Antibody variants against a BadM/Rrf2 family transcriptional regulator

This site on a BadM/Rrf2 family transcriptional regulator from the Terrabacteria group posed a mixed chemical problem. Charged side chains, exposed loop backbone and hydrophobic patches lay close together, so an antibody had to cover nonpolar surface without leaving buried polar groups unpaired.

Target sequence: MSYSLAYYQGIGVVILTAVKVERGIYDYVPSRQISEMLAIPLPTTVKILQTLNRAGILETKEGSKGGVRLAKHPDEITLLDVFTAIEADRPLFRMEYPSDLTGPIAQEAGRNVTLALHRSEQAMRDSLAAVTISSLYPREPQTEPDQD

Starting antibody Fv: VH: QVQLVESGGGVVRPGRSLRLSCAASGFDFDIHGMNWVRQAPGKGLEWVAYISTHFDYKYYRDSVKGRFTISRDDSKNTLYLQMNSLRTEDTAVYYCARADLSTDPDKPPAPGLEVWGLGTTVTVSS VL: DIVMTQSPLSLSVTPGEPASISCRSSQSVLDLFGETYLDWYLQKPGHSPQLLIYLVSNRHSGVPDRFSGSGSGTEYTLKISRVEAEDVGVYYCMQSVQPRRTFGQGTKLEIK

Predicted starting complex, target first:
Amino acid sequence: MSYSLAYYQGIGVVILTAVKVERGIYDYVPSRQISEMLAIPLPTTVKILQTLNRAGILETKEGSKGGVRLAKHPDEITLLDVFTAIEADRPLFRMEYPSDLTGPIAQEAGRNVTLALHRSEQAMRDSLAAVTISSLYPREPQTEPDQD
Amino acid sequence: QVQLVESGGGVVRPGRSLRLSCAASGFDFDIHGMNWVRQAPGKGLEWVAYISTHFDYKYYRDSVKGRFTISRDDSKNTLYLQMNSLRTEDTAVYYCARADLSTDPDKPPAPGLEVWGLGTTVTVSS
Amino acid sequence: DIVMTQSPLSLSVTPGEPASISCRSSQSVLDLFGETYLDWYLQKPGHSPQLLIYLVSNRHSGVPDRFSGSGSGTEYTLKISRVEAEDVGVYYCMQSVQPRRTFGQGTKLEIK
Repeated sequence: MSYSLAYYQGIGVVILTAVKVERGIYDYVPSRQISEMLAIPLPTTVKILQTLNRAGILETKEGSKGGVRLAKHPDEITLLDVFTAIEADRPLFRMEYPSDLTGPIAQEAGRNVTLALHRSEQAMRDSLAAVTISSLYPREPQTEPDQD
Repeated sequence: QVQLVESGGGVVRPGRSLRLSCAASGFDFDIHGMNWVRQAPGKGLEWVAYISTHFDYKYYRDSVKGRFTISRDDSKNTLYLQMNSLRTEDTAVYYCARADLSTDPDKPPAPGLEVWGLGTTVTVSS
Repeated sequence: DIVMTQSPLSLSVTPGEPASISCRSSQSVLDLFGETYLDWYLQKPGHSPQLLIYLVSNRHSGVPDRFSGSGSGTEYTLKISRVEAEDVGVYYCMQSVQPRRTFGQGTKLEIK
């Protein structure tokens, strides 16, 4: 089972939202603008925005001047955060052991395969956790001093 | 009525400080990024600084970095510019300006500087 | 910083005749998502600047249709199809593709 295009699209939505708000182009980015700029159909865009909002990655404002912006600083959002929001608990590997395999060699091999695949999935998740949203697009450094 | 009113300009010697204020009214200040733009006598427009609403992102032109600090107080609907270590080349009229949010679903957003104040004059001379 | 270069810096126009102002950027003003952040402003004598054109070609509310903007890449143009006396002032282009925004030097328009 492969992961959905929605994860890649969700990353794009988070980056676009971060950039447009950070650079003072929008205060909130309207869903229609996200749909147009990323070439994602509006119903799919709205679904992704709702999912990221429920996960606390985006926040929304209603009304004619409404839209989305990041709920957390882009230094605090990882690719794993987006992955967990979009793919939830879907395992990378389906690990169903046939119930009629009862020999000790087959059971040991099944446990070893399960451990190896679990370690591989964890390595992927660790890799995603190491990548912040802010590292994925060009940024100017914040000007000094940051004395707020 | 949407309005921006700058204050705090004056005449000071080089090396001194001033704080400019920009009082906002007639709109929801806390959802708009804000800018300072200046104009030296007989010269063109020069962008100075920007502050976002969200996470207080701050950007400055290079010539004022480390000397000027942009800030905002959303509870008072007021934008500030703290100008330290003033130089003669900082002499200008200072405007605050607001980027607009589109309200027309059939038009792209207007990210330009739609609303401008009347300006306040800063003179730095010995 | 992106340098914005206007030409001409000064323009004297007979009323009713067209005017054209160029703005050239030292690098692209197209963002990662395909939007071009190039605006035009007018500062009338004794007044604060006012927005005329945003995103290359969109007229701001209340701007007469004799004003038009065009361009791509690093070359942009403001055109006034028939100059009127009220059009006197200094015209500026500005980029906002970068957080550190930059204006052109300005083009002074006068009536002949």

All structures and binding changes came from a computational model of the interface, and none was measured. HC and LC mark the antibody's heavy and light chain residues, numbered sequentially along each chain; residues without either prefix belong to the target.

The starting Fv was the first parent sequence, the running best on which each variant was built. Its second HC loop lay against target E22 and the stretch from R69 to H73, its third HC loop covered I25 and Y26, and its first LC loop met the helix carrying K20.

The first variant combined HC H54→W, HC K58→Y and HC S102→N, and predicted affinity decreased. HC H54 had hydrogen-bonded to R69 and the L70 backbone, and the HC K58 backbone to Q142, while HC S102 had no stable partner. The variant could not be placed reliably, so its contacts offered no explanation.

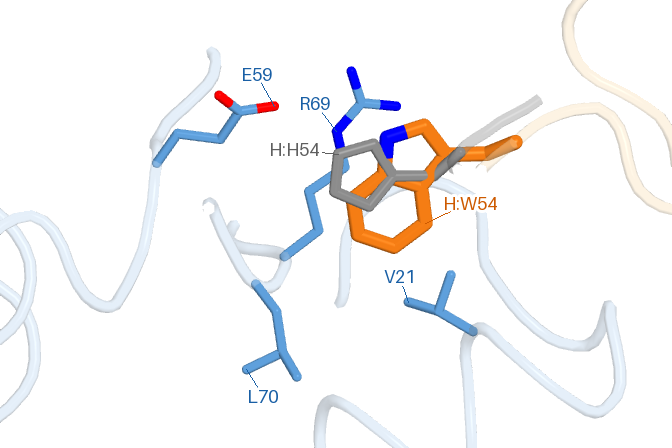
HC H54→W is shown with the old side chain in gray, the new in orange, and target V21, E59, R69 and L70 in blue. Each close-up shows one of several predicted models, with close polar atoms joined by dashes; some don't hold up in repeat predictions, and the text doesn't count them.

With HC A99→Q and HC P109→A, predicted affinity increased greatly. The longer glutamine packed against G24, which alanine had only grazed, while HC A109 kept proline's contact with Y26. Better filling of space or a less constrained loop may have helped, but neither replacement was tested alone. Both entered the parent sequence.

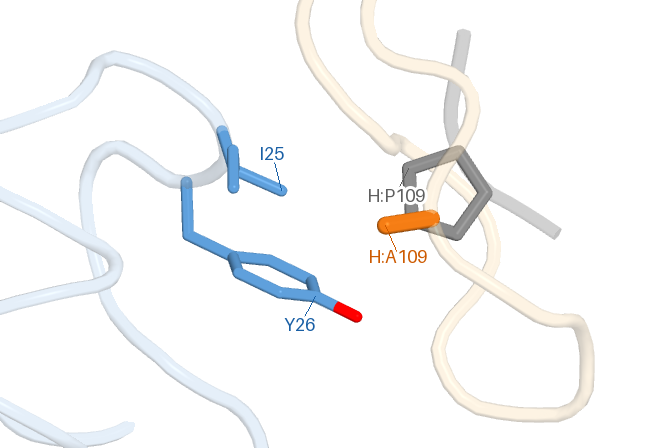
HC P109→A is shown near target I25 and Y26, with the old binder overlaid on the new pose.

Pairing HC G33→A with LC Y37→I was expected to enhance affinity, and both were kept. Alanine added a light touch on G24, whereas isoleucine gave up tyrosine's hydrogen bond to K20 and its packing against I25. Elsewhere, HC Y50 and HC Y59 gained contacts with R23, which perhaps outweighed that loss.

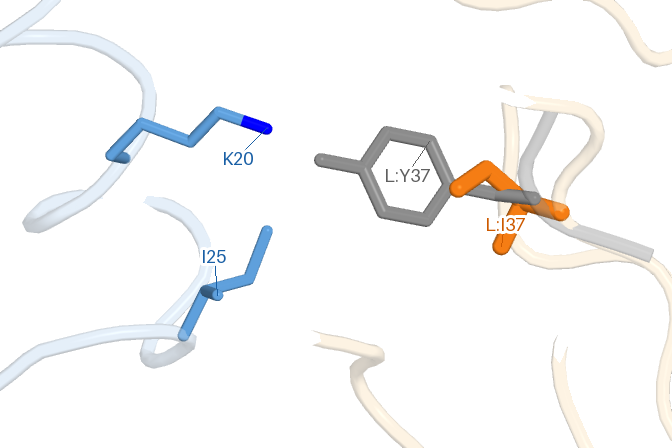
LC Y37→I is shown beside target K20 and I25.

HC Y57→G with HC S102→L made binding much less likely, by the model. The tyrosine had rested against E22, H73 and Q142, but glycine scarcely reached Q142. Leucine preserved serine's backbone hydrogen bond to I25 and contact with Y26, and added packing against I25, so the missing aromatic ring seemed the likelier cause.

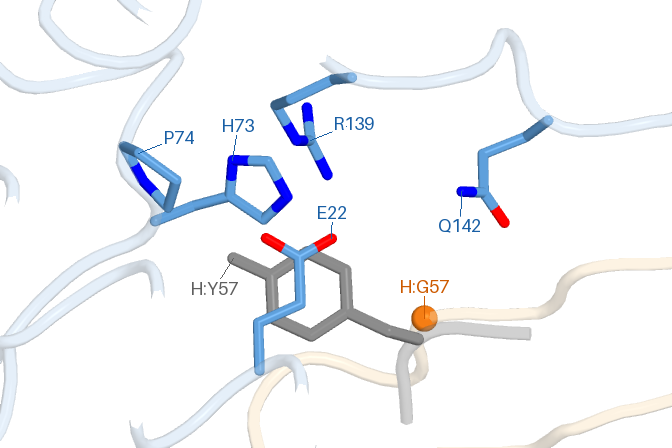
HC Y57→G is shown with target E22, H73 and Q142.

The single replacement LC L32→M decreased predicted affinity. Leucine had brushed I15, V19 and Y137, and methionine brushed only V19. The antibody also shifted, costing HC Y50 its hydrogen bonds to the E22 and R23 backbone. The branched leucine may have helped position its loop.

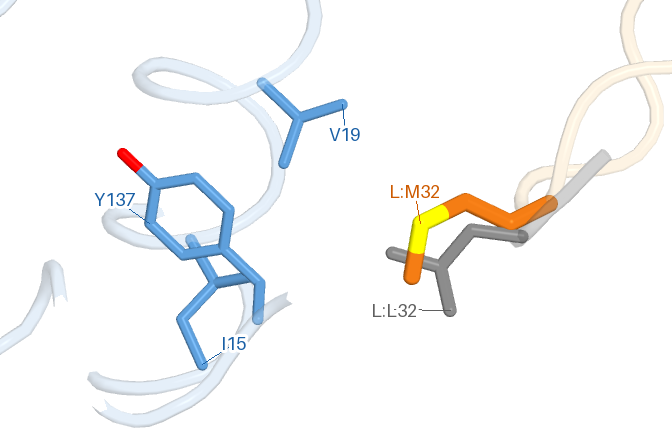
LC L32→M is shown near target I15, V19 and Y137.

Together, LC Q98→K and LC R100→T were expected to reduce affinity sharply. Lysine exchanged glutamine's faint contact with R23 for one with E140. Arginine had packed against E140 and formed a salt bridge with it, which the short, neutral threonine could not do. That loss and an accompanying shift in pose plausibly contributed.

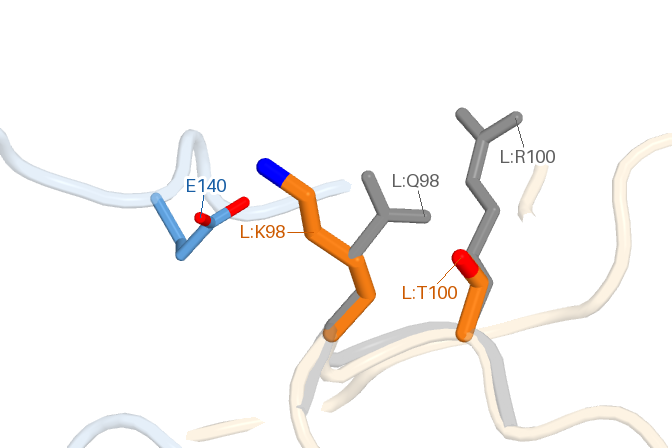
LC R100→T and LC Q98→K are shown near target E140, with the old binder overlaid on the new pose.

For HC D56→G, HC Y57→F and HC K58→I, predicted affinity decreased greatly. Glycine, like aspartate, hardly met Q142. Phenylalanine traded H73 for P74, and isoleucine retained the backbone bond to Q142 while reaching P145. These modest changes did not clearly explain the result, although packing against R23, Y26 and D27 was lost elsewhere.

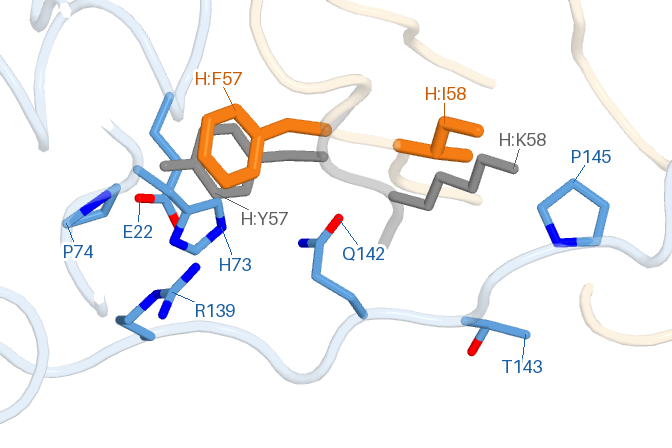
HC Y57→F and HC K58→I are shown with target E22, H73, P74, Q142 and P145.

A variant carrying HC H54→W and HC S102→K was far less likely to bind, by the model. Tryptophan kept histidine's contacts with V21, R69 and L70 and added E22 and P74. Lysine lost serine's hold on the I25 backbone and Y26. That loss or tryptophan's bulk could have been responsible.

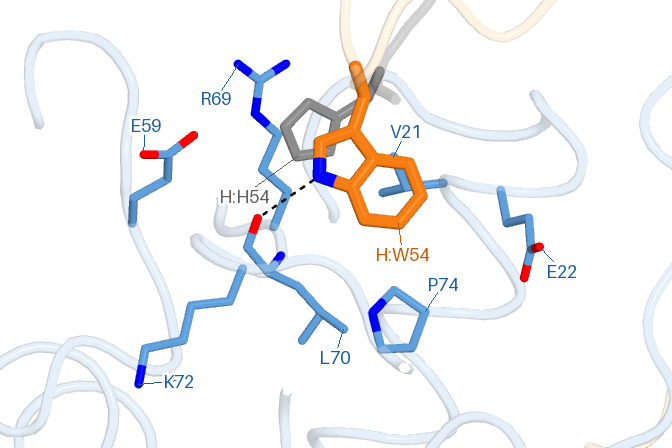
HC H54→W is shown among target V21, E22, R69, L70 and P74.

Combining HC H54→E with LC P99→A brought a large decrease in predicted affinity. Glutamate formed a salt bridge with R69 but lost V21 and L70 and approached the negative E59, so repulsion may have offset the new pairing. Alanine exchanged proline's packing against R23 and E140 for a backbone bond to E140, and the pose moved.

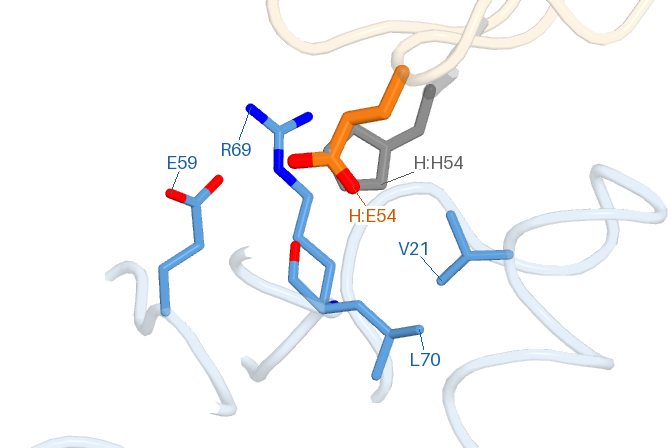
HC H54→E is shown with target V21, E59, R69 and L70.

On its own, HC D56→Y was expected to reduce affinity. Aspartate had lightly touched Q142, while tyrosine found no lasting partner. The antibody shifted and HC Y50 lost bonds to the target backbone, suggesting that the large ring disturbed the fit indirectly.

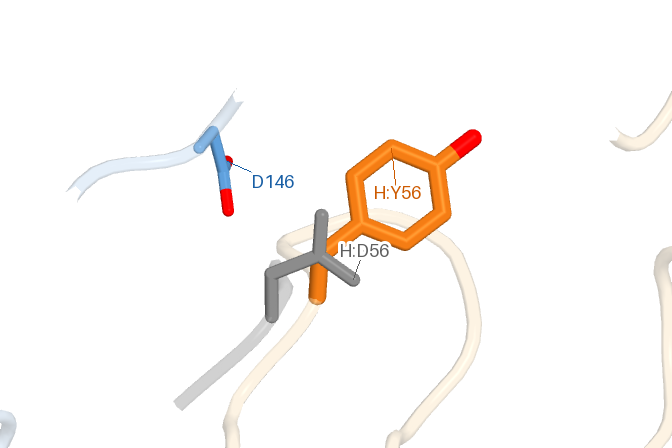
HC D56→Y is shown with target D146.

After HC Y50→A, predicted affinity decreased. Tyrosine had packed against R23 and hydrogen-bonded to the backbone of E22, R23 and G24. Alanine made none of these contacts, and the pose changed. This target loop apparently favored a side chain with both reach and a polar tip.

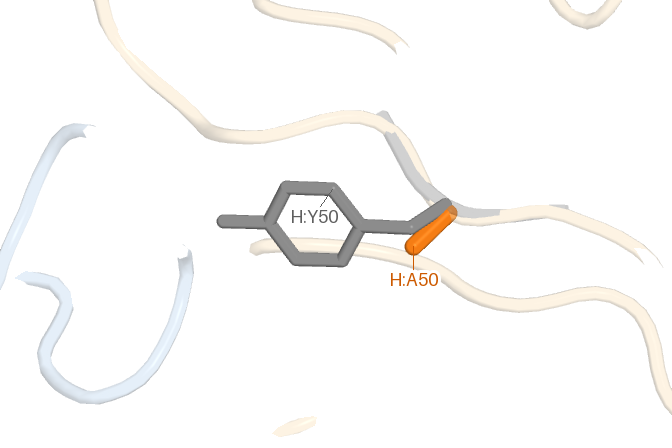
HC Y50→A is shown with the old binder overlaid on the new pose and no target residue near enough to draw.

HC D56→T made binding more likely, by the model, and joined the parent sequence. Both side chains only skimmed Q142, so the contacts did not explain the gain. A small, neutral residue may simply have suited this loop.

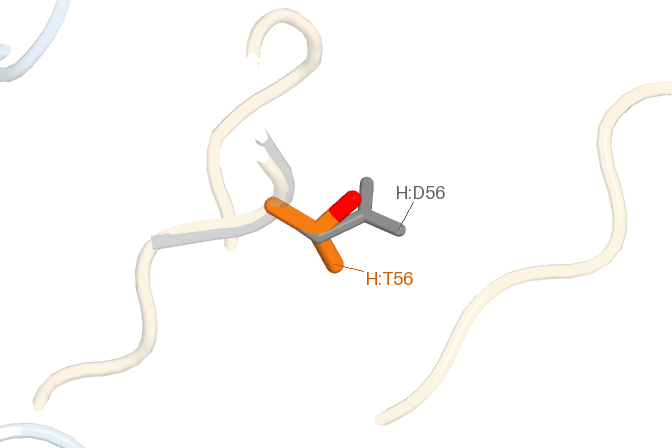
HC D56→T is shown with no target residue near enough to draw.

On this parent sequence, LC L32→M was tried again, and predicted affinity decreased steeply. Methionine packed against V19, replacing leucine's light contacts with I15 and Y137. Once more the antibody moved and HC Y50 lost its bonds to E22 and R23, suggesting that local packing came at the expense of the wider fit.

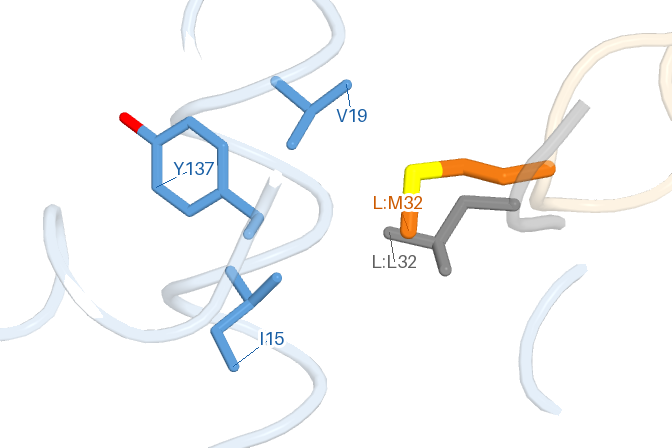
LC L32→M is shown beside target I15, V19 and Y137.

The combination of HC D100→A, HC S102→G and LC I37→Y was expected to enhance affinity, and all three were carried forward. Alanine removed a charge beside G24 and also grazed I25. Glycine made a backbone hydrogen bond with I25 in place of serine's packing against Y26. The restored tyrosine again bonded to K20 and lay against I25. A closer fit around I25 was a plausible shared benefit, though no replacement could be credited alone.

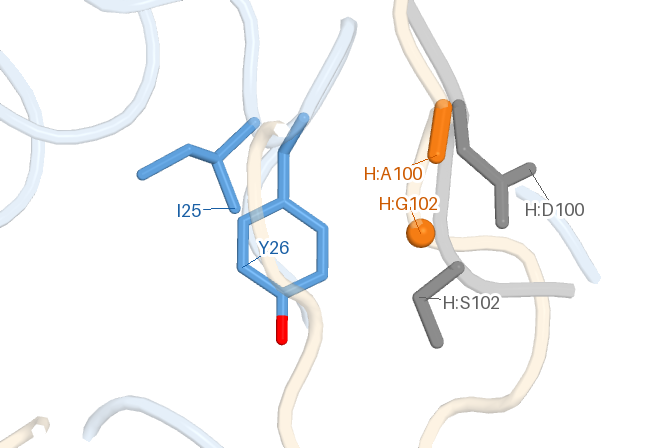
HC S102→G and HC D100→A are shown with target I25 and Y26.

With HC A33→N and HC Y59→R, the antibody was much less likely to bind, by the model. Asparagine went beyond alanine's slight contact with G24 to bond with the E22 and R23 backbone, but HC Y50 lost bonds to the same loop, perhaps through competition. Arginine turned tyrosine's hydrogen bond with E22 into a salt bridge, yet gave up packing against E22 and R23 and sat near the positive R139.

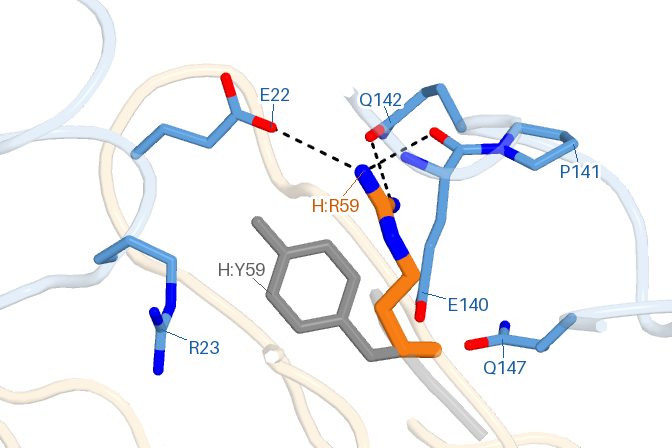
HC Y59→R is shown with target E22, R23 and E140.

Introducing HC F55→Y, HC Q99→F and LC F33→I greatly decreased predicted affinity. Tyrosine lost the packing of HC F55 against L70, K72, H73 and P74. HC F99 lacked glutamine's hydrogen bonds to the R23 and G24 backbone. Isoleucine met only L16 and M37, where LC F33 had covered I15, L16, V19, K20 and L38. Any of these losses could have mattered.

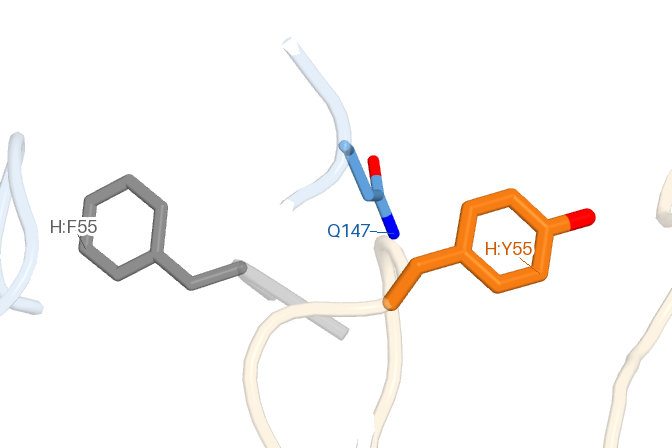
HC F55→Y is shown with target Q147, with the old binder overlaid on the new pose.

HC F55→H together with LC F33→E was expected to reduce affinity strongly. Histidine did not hold the patch around L70 and P74. Glutamate formed a salt bridge with K20 and touched L16 and M37, but lost I15, V19 and L38. The new charge pair apparently could not compensate for the lost phenylalanine packing.

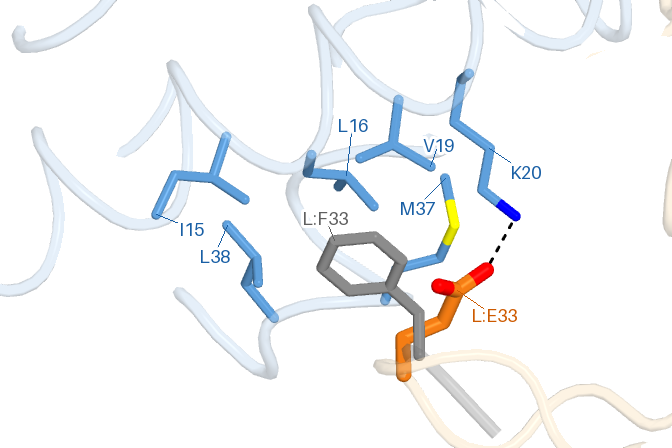
LC F33→E is shown among target I15, L16, V19, K20, M37 and L38.

The best design overall carried HC G33→A, HC D56→T, HC A99→Q, HC D100→A, HC S102→G and HC P109→A, with the LC back at its starting sequence. Its predicted affinity was far above that of the start, and its interface was modelled with confidence.

Final sequence: VH: QVQLVESGGGVVRPGRSLRLSCAASGFDFDIHAMNWVRQAPGKGLEWVAYISTHFTYKYYRDSVKGRFTISRDDSKNTLYLQMNSLRTEDTAVYYCARQALGTDPDKPAAPGLEVWGLGTTVTVSS VL: DIVMTQSPLSLSVTPGEPASISCRSSQSVLDLFGETYLDWYLQKPGHSPQLLIYLVSNRHSGVPDRFSGSGSGTEYTLKISRVEAEDVGVYYCMQSVQPRRTFGQGTKLEIK

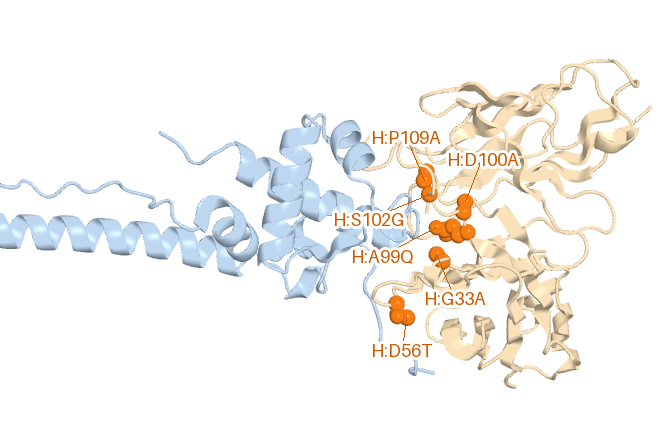
The final complex is shown with the target in pale blue, the antibody in pale orange, and side chains that differ from the start as orange spheres.

For this target, the predictions favored hydrogen bonds to the backbone from E22 to I25, supplied by the polar tips of HC Y50 and HC Q99 and the backbone of HC G102. Around that center they favored aromatic packing: HC F55 against L70 and K72 to P74, HC Y57 and HC Y59 against E22, and LC F33 on the hydrophobic helical patch. HC H54 fitted between V21 and R69, and LC R100 paired with E140. The preferred design also kept LC L32 and had small, neutral residues in HC A33, HC T56, HC A100 and HC A109. Many of these preferences rested on combined replacements and remained inferences.

The predictions argued against stripping away the HC aromatic rings or LC F33, putting a bulky ring in place of HC T56, and substituting methionine for LC L32. They also disfavored variants that gained a salt bridge while giving up packing or approaching a like charge.